The target is an SMI1 / KNR4 family protein from Peptoniphilaceae.

Target sequence: MLNLKEEGKEVSIELLEYEYPPGWGAGMPYNTDYIICKILGKDGDDDFELEDSFFRFSEIESIYENCVEVLDGDSYGFEAVIENPNLGFYVEIEDDLLAVHFQMAGDDLFTISEKMNPVEFREMVDSIDESLRSIAGI

Starting nanobody, numbered sequentially along its chain: QLQLVESGGGLVQAGGSLRLSCTASGSAMYMGWFRQGPGKEREFVASINTGNGKTYYVDSVKGRFTISRDNAKNTLYLQMNSLKSEDTAVYYCAAITDYSGTDYDHWGKGTRVTVSS

This is the structural model for those sequences.
Amino acid sequence: MLNLKEEGKEVSIELLEYEYPPGWGAGMPYNTDYIICKILGKDGDDDFELEDSFFRFSEIESIYENCVEVLDGDSYGFEAVIENPNLGFYVEIEDDLLAVHFQMAGDDLFTISEKMNPVEFREMVDSIDESLRSIAGI
Amino acid sequence: QLQLVESGGGLVQAGGSLRLSCTASGSAMYMGWFRQGPGKEREFVASINTGNGKTYYVDSVKGRFTISRDNAKNTLYLQMNSLKSEDTAVYYCAAITDYSGTDYDHWGKGTRVTVSS
Repeated sequence: MLNLKEEGKEVSIELLEYEYPPGWGAGMPYNTDYIICKILGKDGDDDFELEDSFFRFSEIESIYENCVEVLDGDSYGFEAVIENPNLGFYVEIEDDLLAVHFQMAGDDLFTISEKMNPVEFREMVDSIDESLRSIAGI
Repeated sequence: QLQLVESGGGLVQAGGSLRLSCTASGSAMYMGWFRQGPGKEREFVASINTGNGKTYYVDSVKGRFTISRDNAKNTLYLQMNSLKSEDTAVYYCAAITDYSGTDYDHWGKGTRVTVSS
């Protein structure tokens, strides 16, 4: 889904599967579209690997849609709305580049930012779309 | 417009095996099996992501039931092994056809499975 690099840091986020079987939560009064994600990262000499239901399908779908608006020139950036308060994702335009930011709180705060040209940003957006399609059964 | 037709239900002794089939008239994002036992609510049994093949099972059938799909025949299967009396139910084939939905929006008429002791 997402790969970001900054000097001394990197992170990858992969969508694996729905946490609950599709249709299992139909008619329930709570959200069930959580996605098991694998997050691999480096922060200096420290590597980490996490696997948990970090995002909802609807949240990633909204991130994708907002990224498309930035590509189309309909938006100058956005901050993702994520139910998990420990996670942050936002995009802003700096000069002619797109700065993509990810943050994750735990015992310590992990932050990473990568400036992308429009080709790199489009490749990231296409990777998000491919991940969404795979989870959706396309 | 998608049509789902189940077959393969019947009477089987406990410990036996049965394979259910569901022929689909078109494509779907997810396909799955649900069941409704006597006096019970309909419950999820198993499902498959038709794009990447990822499968899901309710805990009570894990290790005993296997969901699979034959793309050439456009047919969904449920292989049921080590059958128990509590598996007695009408089994329904179902499909999710909306990209953004998690609701099964198409259903078969069901096929009856009776497990005798």

All structures and effects on binding described here are computed predictions, not laboratory measurements.

## Leucine at 104

The binder's Tyr104, in its third binding loop (CDR3), rests against the target's Gly23. What happens with leucine in place of Tyr104?

Result: The mutant is predicted to bind far worse than the starting design, which remains the running best. The model cannot place it confidently on the target, and the modest contact with Gly23 does not explain so large a loss.

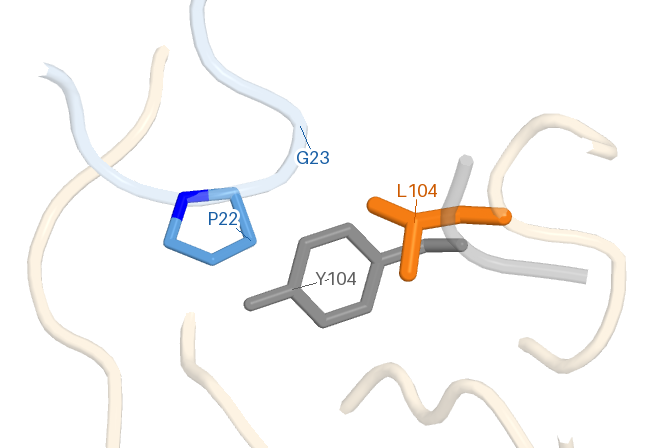
Leucine (new side chain, orange) in place of Tyr104 (old side chain, gray), overlaid on the earlier pose beside target Pro22 and Gly23 (blue). Dashes in these pictures mark polar contacts in a single prediction; a bond that most other predictions lack is treated as absent in the text.

## Glutamine at 30

In the binder's CDR1, Tyr30 lies against target Tyr18, Pro22 and Ala136 and hydrogen bonds to the backbone of Ile135. How does glutamine in place of Tyr30 fare?

Result: The calculation strongly disfavors it, and no reliable complex emerges. Glutamine can form hydrogen bonds, but probably cannot cover this largely nonpolar patch as a ring does.

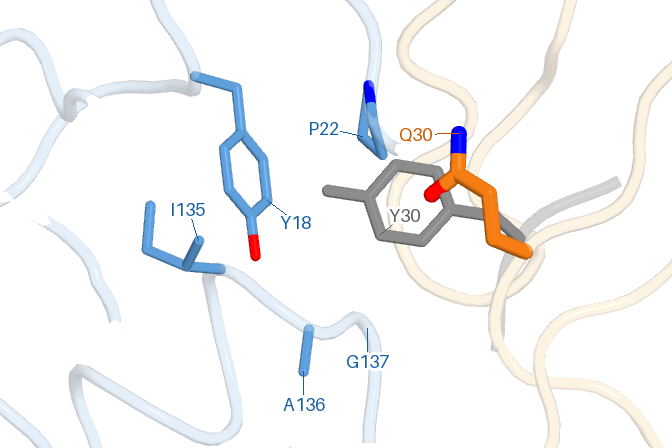
Glutamine in place of Tyr30, with target Tyr18, Pro22, Ile135 and Ala136.

## Glutamine at 29

Next door, binder Met29 touches the target's last residues, Gly137 and Ile138. What does glutamine in place of Met29 do?

Result: It brings a large predicted loss, leaving the binding mode uncertain. The two side chains are similar in length, so the likely problem is a polar amide meeting the hydrophobic Ile138.

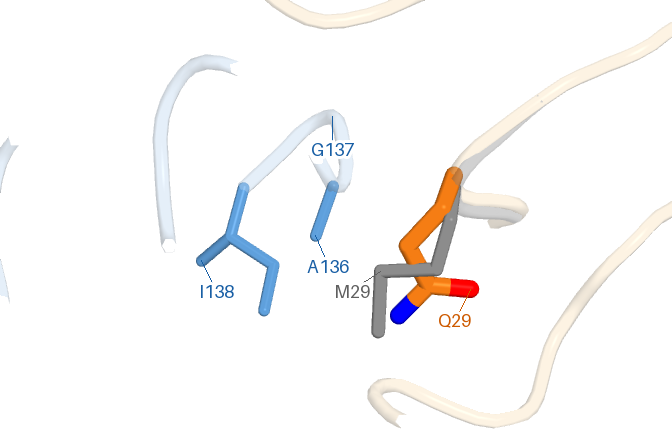
Glutamine in place of Met29, with target Ala136, Gly137 and Ile138.

## Serine at 52

The binder's Asn52, in CDR2, hydrogen bonds to both the backbone and the side chain of target Ser134. What about serine in place of Asn52?

Result: This mutant is much less likely to bind, by the model, and has no dependable pose. Serine is polar too, but may be too short to reach the same partners.

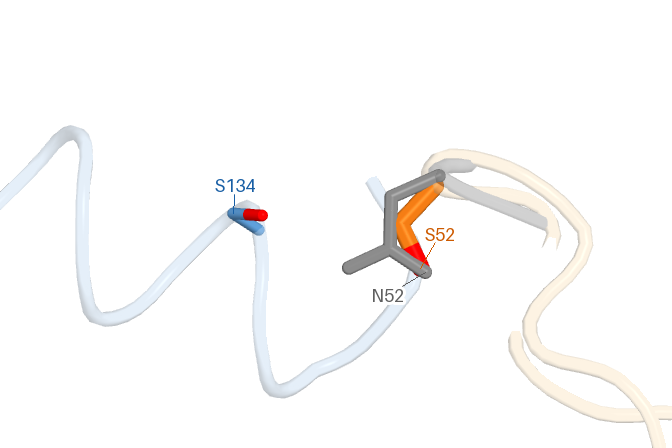
Serine in place of Asn52, overlaid on the earlier pose beside target Ser134.

## Isoleucine at 30

Binder Tyr30 bridges two stretches of the target, Tyr18 and Pro22 on one side and Ile135 and Ala136 on the other. How does isoleucine in place of Tyr30 compare?

Result: The substitution is predicted to diminish binding sharply, and no convincing arrangement appears. Isoleucine is hydrophobic, but presumably lacks the reach to span the site, and its side chain cannot hydrogen bond.

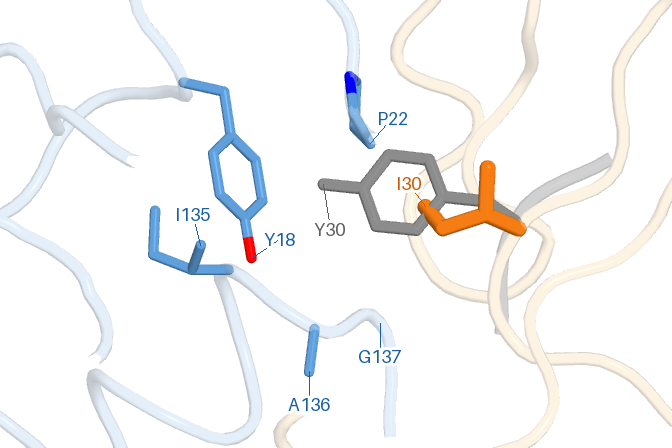
Isoleucine in place of Tyr30, with target Tyr18, Pro22, Ile135 and Ala136.

## Phenylalanine at 99

In the binder's CDR3, Tyr99 leans on target Ala136 and Ile138. What follows from phenylalanine in place of Tyr99, which removes only the hydroxyl?

Result: Predicted binding is essentially unchanged, so the running best keeps tyrosine. Phe99 retains both contacts and also meets target Phe57 and Arg133, suggesting that the ring does most of the work here.

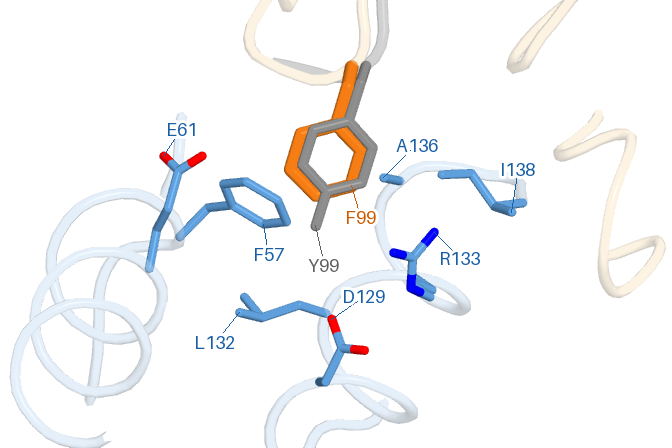
Phenylalanine in place of Tyr99, with target Phe57, Arg133, Ala136 and Ile138.

## Methionine at 30

Binder Tyr30 presents a rigid ring to target Tyr18, Pro22 and Ala136 while bonding to the Ile135 backbone. What is the effect of flexible methionine in place of Tyr30?

Result: The mutant is predicted to bind far worse, with no trustworthy placement. A long nonpolar chain apparently cannot stand in for a flat ring with a polar tip.

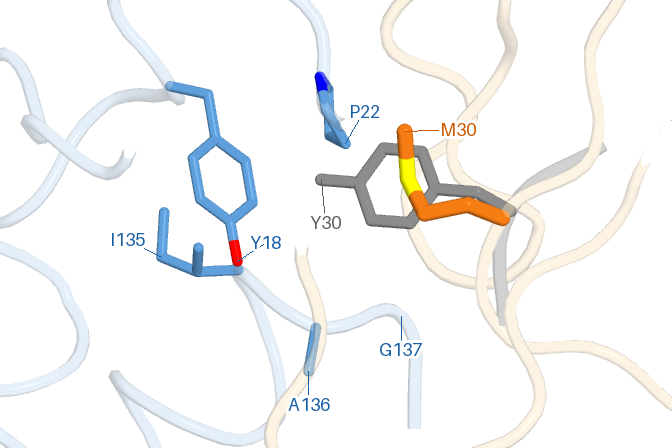
Methionine in place of Tyr30, with target Tyr18, Pro22, Ile135 and Ala136.

## Arginine at 47

The binder's Ser47, on the strand leading into CDR2, only grazes target Pro21. What comes of arginine in place of Ser47?

Result: The predicted loss is large, and the model settles on no clear complex. A long, charged side chain may crowd the proline-rich target loop that nearby binder residues hold.

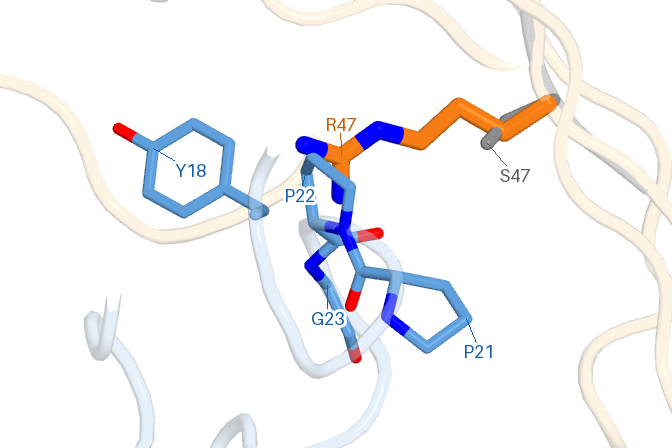
Arginine in place of Ser47, overlaid on the earlier pose with target Tyr18, Pro21, Pro22 and Gly23.

## Arginine at 100

Ser100, in the binder's CDR3, makes no consistent contact with the target. Does arginine in place of Ser100 make a difference?

Result: It is heavily disfavored by the calculation, and the pose becomes unreliable. No lost contact of serine accounts for this, though the loop may have little room for bulk.

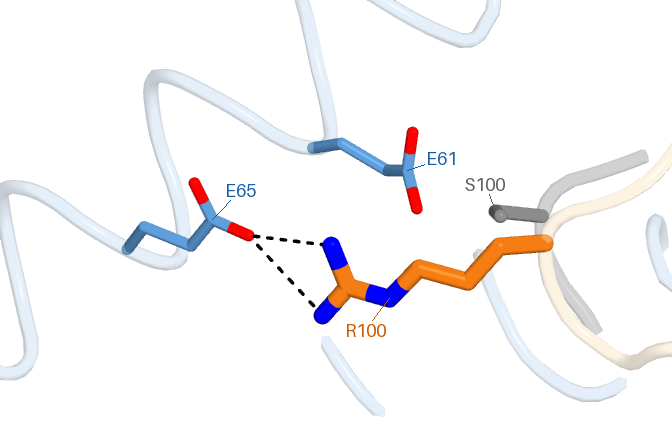
Arginine in place of Ser100, with target Glu61 and Glu65.

## Valine at 50

The binder's Thr50, in CDR2, brushes target Gly137. What happens with valine in place of Thr50, which trades a hydroxyl for a methyl group?

Result: The mutant is predicted to bind better and becomes the running best. Val50 itself still only skims Gly137, but binder Gly51 gains a backbone-to-backbone hydrogen bond with that residue. Binder Lys54 also bonds to the backbone of target Leu16, and binder Tyr104 meets target Pro22. The benefit seems indirect, perhaps through a better-seated loop.

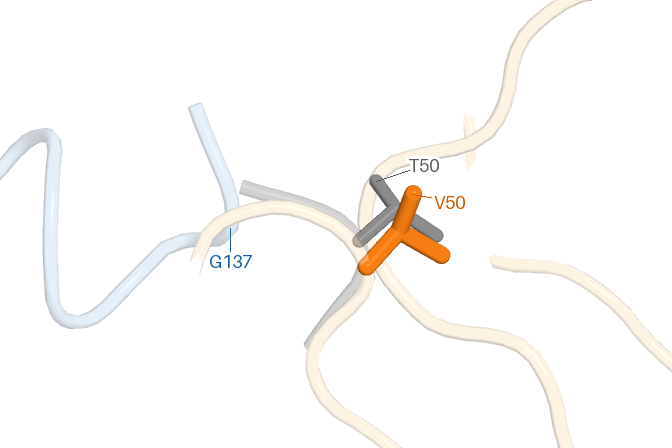
Valine in place of Thr50, with target Gly137.

## Aspartate at 52

With Val50 carried forward, binder Asn52 touches target Ser134 only lightly. How does aspartate in place of Asn52 fare?

Result: Binding is predicted to fall steeply, and no firm pose is found. Aspartate keeps the shape but adds a negative charge and gives up a hydrogen bond donor, either of which could be unwelcome near the backbone carbonyls that end this target helix.

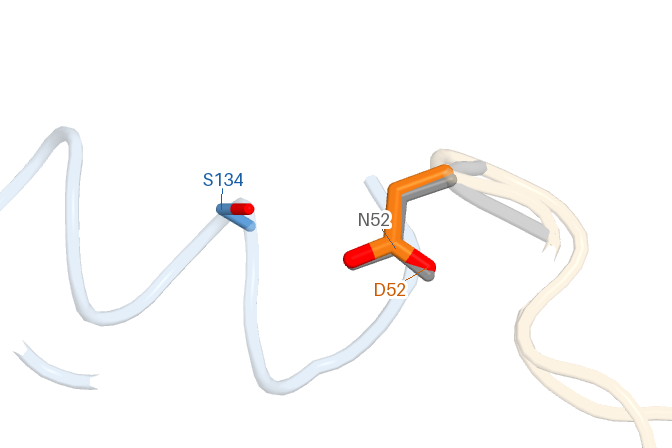
Aspartate in place of Asn52, with target Ser134.

## Lysine at 30

Binder Tyr30 still contacts target Tyr18, Pro22 and Ala136 and bonds to the Ile135 backbone. What does lysine in place of Tyr30 do?

Result: By the model, the mutant is far less likely to bind, and its position on the target is unresolved. Lysine can donate a hydrogen bond, but burying its charge in this patch is probably costly.

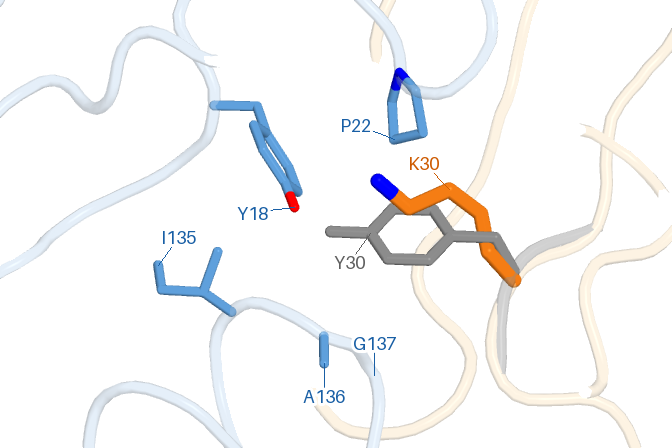
Lysine in place of Tyr30, overlaid on the earlier pose with target Tyr18, Pro22, Ile135 and Ala136.

## Valine at 104

In the running best, Tyr104 sits against target Pro22 and Gly23 and hydrogen bonds to the Pro22 backbone. What about valine in place of Tyr104?

Result: This is a predicted gain, and Val104 joins Val50 in the running best. Valine hardly reaches Gly23. Elsewhere, binder Thr102 gains contact with target Asp33, and binder Lys54 trades its bond to target Leu16 for a salt bridge with Glu17.

The contacts do not explain why valine and leucine differ. Valine's branching near the backbone may suit the loop, but leucine was tested without Val50, so the comparison is imperfect.

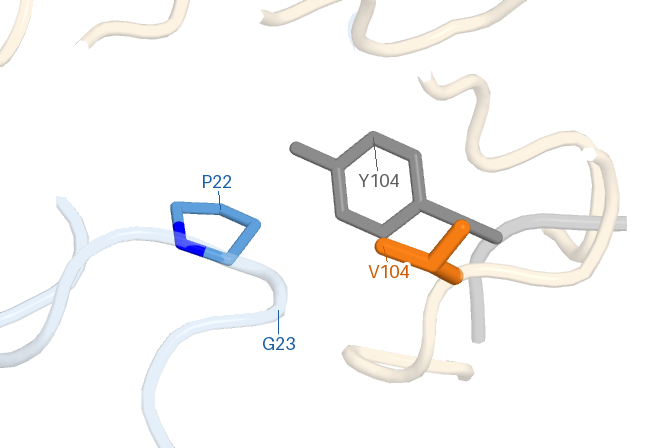
Valine in place of Tyr104, with target Pro22 and Gly23.

## Glycine at 102

The binder's Thr102, in CDR3, touches target Tyr18 and Asp33, and its backbone hydrogen bonds to that of Gly23. What follows from glycine in place of Thr102?

Result: The calculation strongly disfavors it and yields no credible complex. Glycine could make the same backbone bond, so the likelier causes are lost side chain packing and a looser loop.

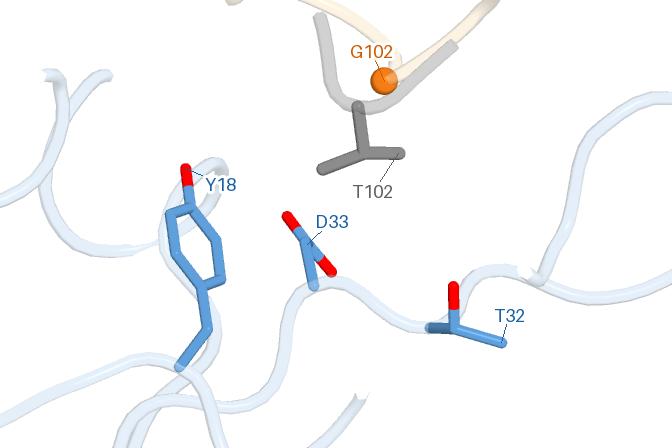
Glycine in place of Thr102, with target Tyr18, Thr32 and Asp33.

## Valine at 96

Near the start of CDR3, binder Ile96 presses on target Pro22. How does valine in place of Ile96, one carbon smaller, compare?

Result: The mutant is predicted to bind much worse. Val96 scarcely reaches Pro22, and binder Met29, Tyr56 and Tyr99 lose contact with target Ala136, Pro22 and Arg133, respectively. Isoleucine's extra length may help seat the wider interface.

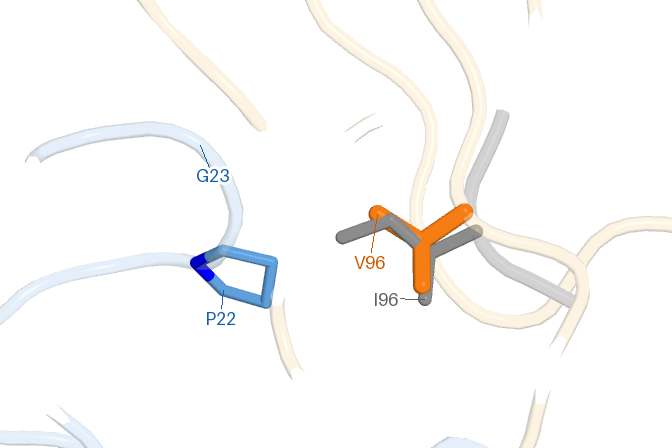
Valine in place of Ile96, with target Pro22 and Gly23.

## Histidine at 52

In the current running best, Asn52 again hydrogen bonds to the backbone and side chain of target Ser134. What is the effect of histidine in place of Asn52?

Result: A large predicted loss follows, with no well-defined pose. The ring may be too bulky. Together with serine and aspartate, this suggests that both the size and the neutral amide of asparagine matter.

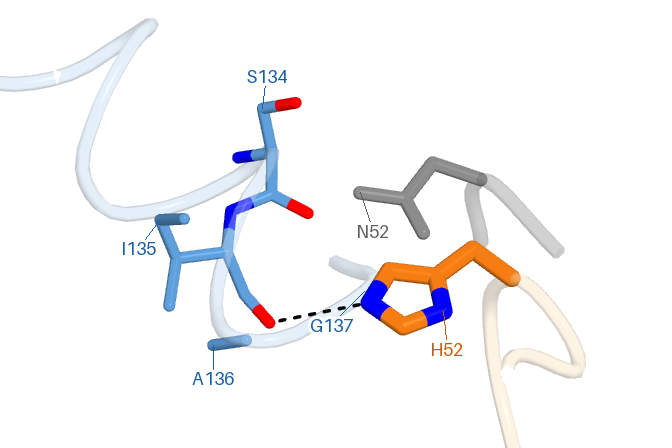
Histidine in place of Asn52, with target Ser134 through Gly137.

## Glycine at 100

Binder Ser100 now makes glancing contact with target Phe57 and Glu61. What happens with glycine in place of Ser100?

Result: The substitution is predicted to boost binding and enters the running best. Gly100 only brushes target Tyr18, Phe57 and Ala136, while binder Lys54 stops packing against target Glu17. These contacts offer little explanation. Glycine may let the loop turn more easily in a tight space, which would also fit the outcome with arginine.

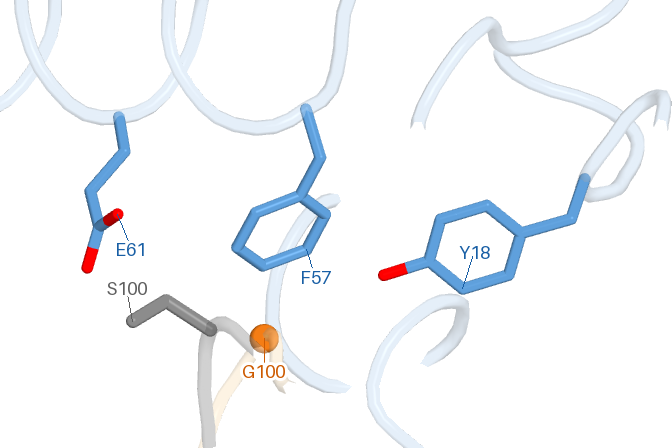
Glycine in place of Ser100, with target Tyr18, Phe57 and Glu61.

## Phenylalanine at 30

Binder Tyr30 continues to meet target Tyr18, Pro22 and Ala136 and to bond with the Ile135 backbone. How does phenylalanine in place of Tyr30 fare?

Result: It is predicted to bind far worse, so tyrosine stays. Phe30 keeps Tyr18 and Pro22 but loses Ala136 and the hydrogen bond, and binder Tyr56 lets go of target Tyr18. New contacts from binder Phe34, Tyr99 and Gly100 to target Ala26, Glu61 and Tyr18, respectively, do not compensate. The hydroxyl that seems dispensable at position 99 appears to be an anchor here.

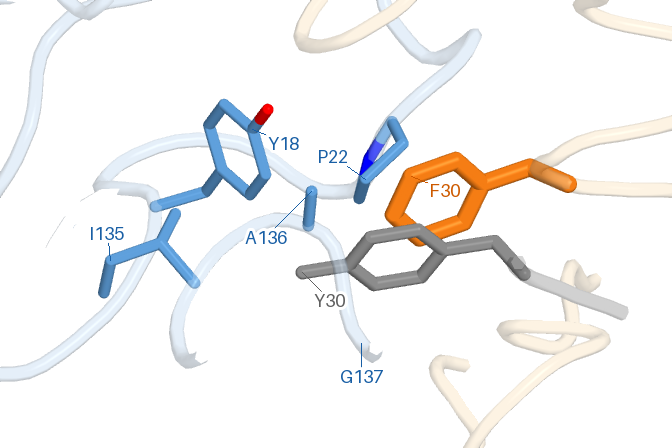
Phenylalanine in place of Tyr30, with target Tyr18, Pro22, Ile135 and Ala136.

## What the predictions favor

The best design overall combines valine in place of Thr50, glycine in place of Ser100 and valine in place of Tyr104. It is predicted to bind far better than the start, with a confidently modelled interface.

Final sequence: QLQLVESGGGLVQAGGSLRLSCTASGSAMYMGWFRQGPGKEREFVASINVGNGKTYYVDSVKGRFTISRDNAKNTLYLQMNSLKSEDTAVYYCAAITDYGGTDVDHWGKGTRVTVSS

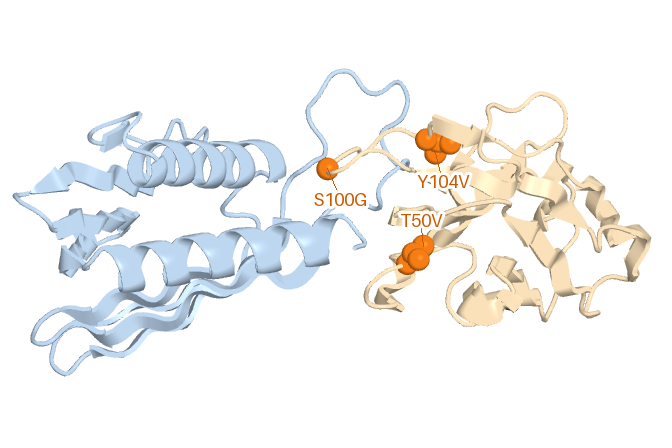
The final complex, with the target pale blue, the binder pale orange and the side chains that differ from the start as orange spheres.

The predictions favor a binder that holds two target segments at once, Tyr18 through Trp24 and Arg133 through Ile138. Binder Tyr30 bridges them and appears to need both its ring and its hydroxyl. On the first segment, the model prefers the binder's full-length Ile96 against Pro22 and its Thr102 beside Tyr18 and Gly23. On the second, it prefers the binder's nonpolar Met29, the amide of Asn52 and either aromatic ring tested at 99. Binder Phe34, Phe44, Asn49, Gly51 and Tyr56 add packing or hydrogen bonds to the target backbone, though none was varied.

The predicted gains come from compact residues that hardly touch the target themselves: valine at binder positions 50 and 104, and glycine at 100. The calculations argue against arginine at 47 or 100, leucine at 104, glutamine at 29, trimming Ile96 or Thr102, and every tested replacement for Tyr30 or Asn52.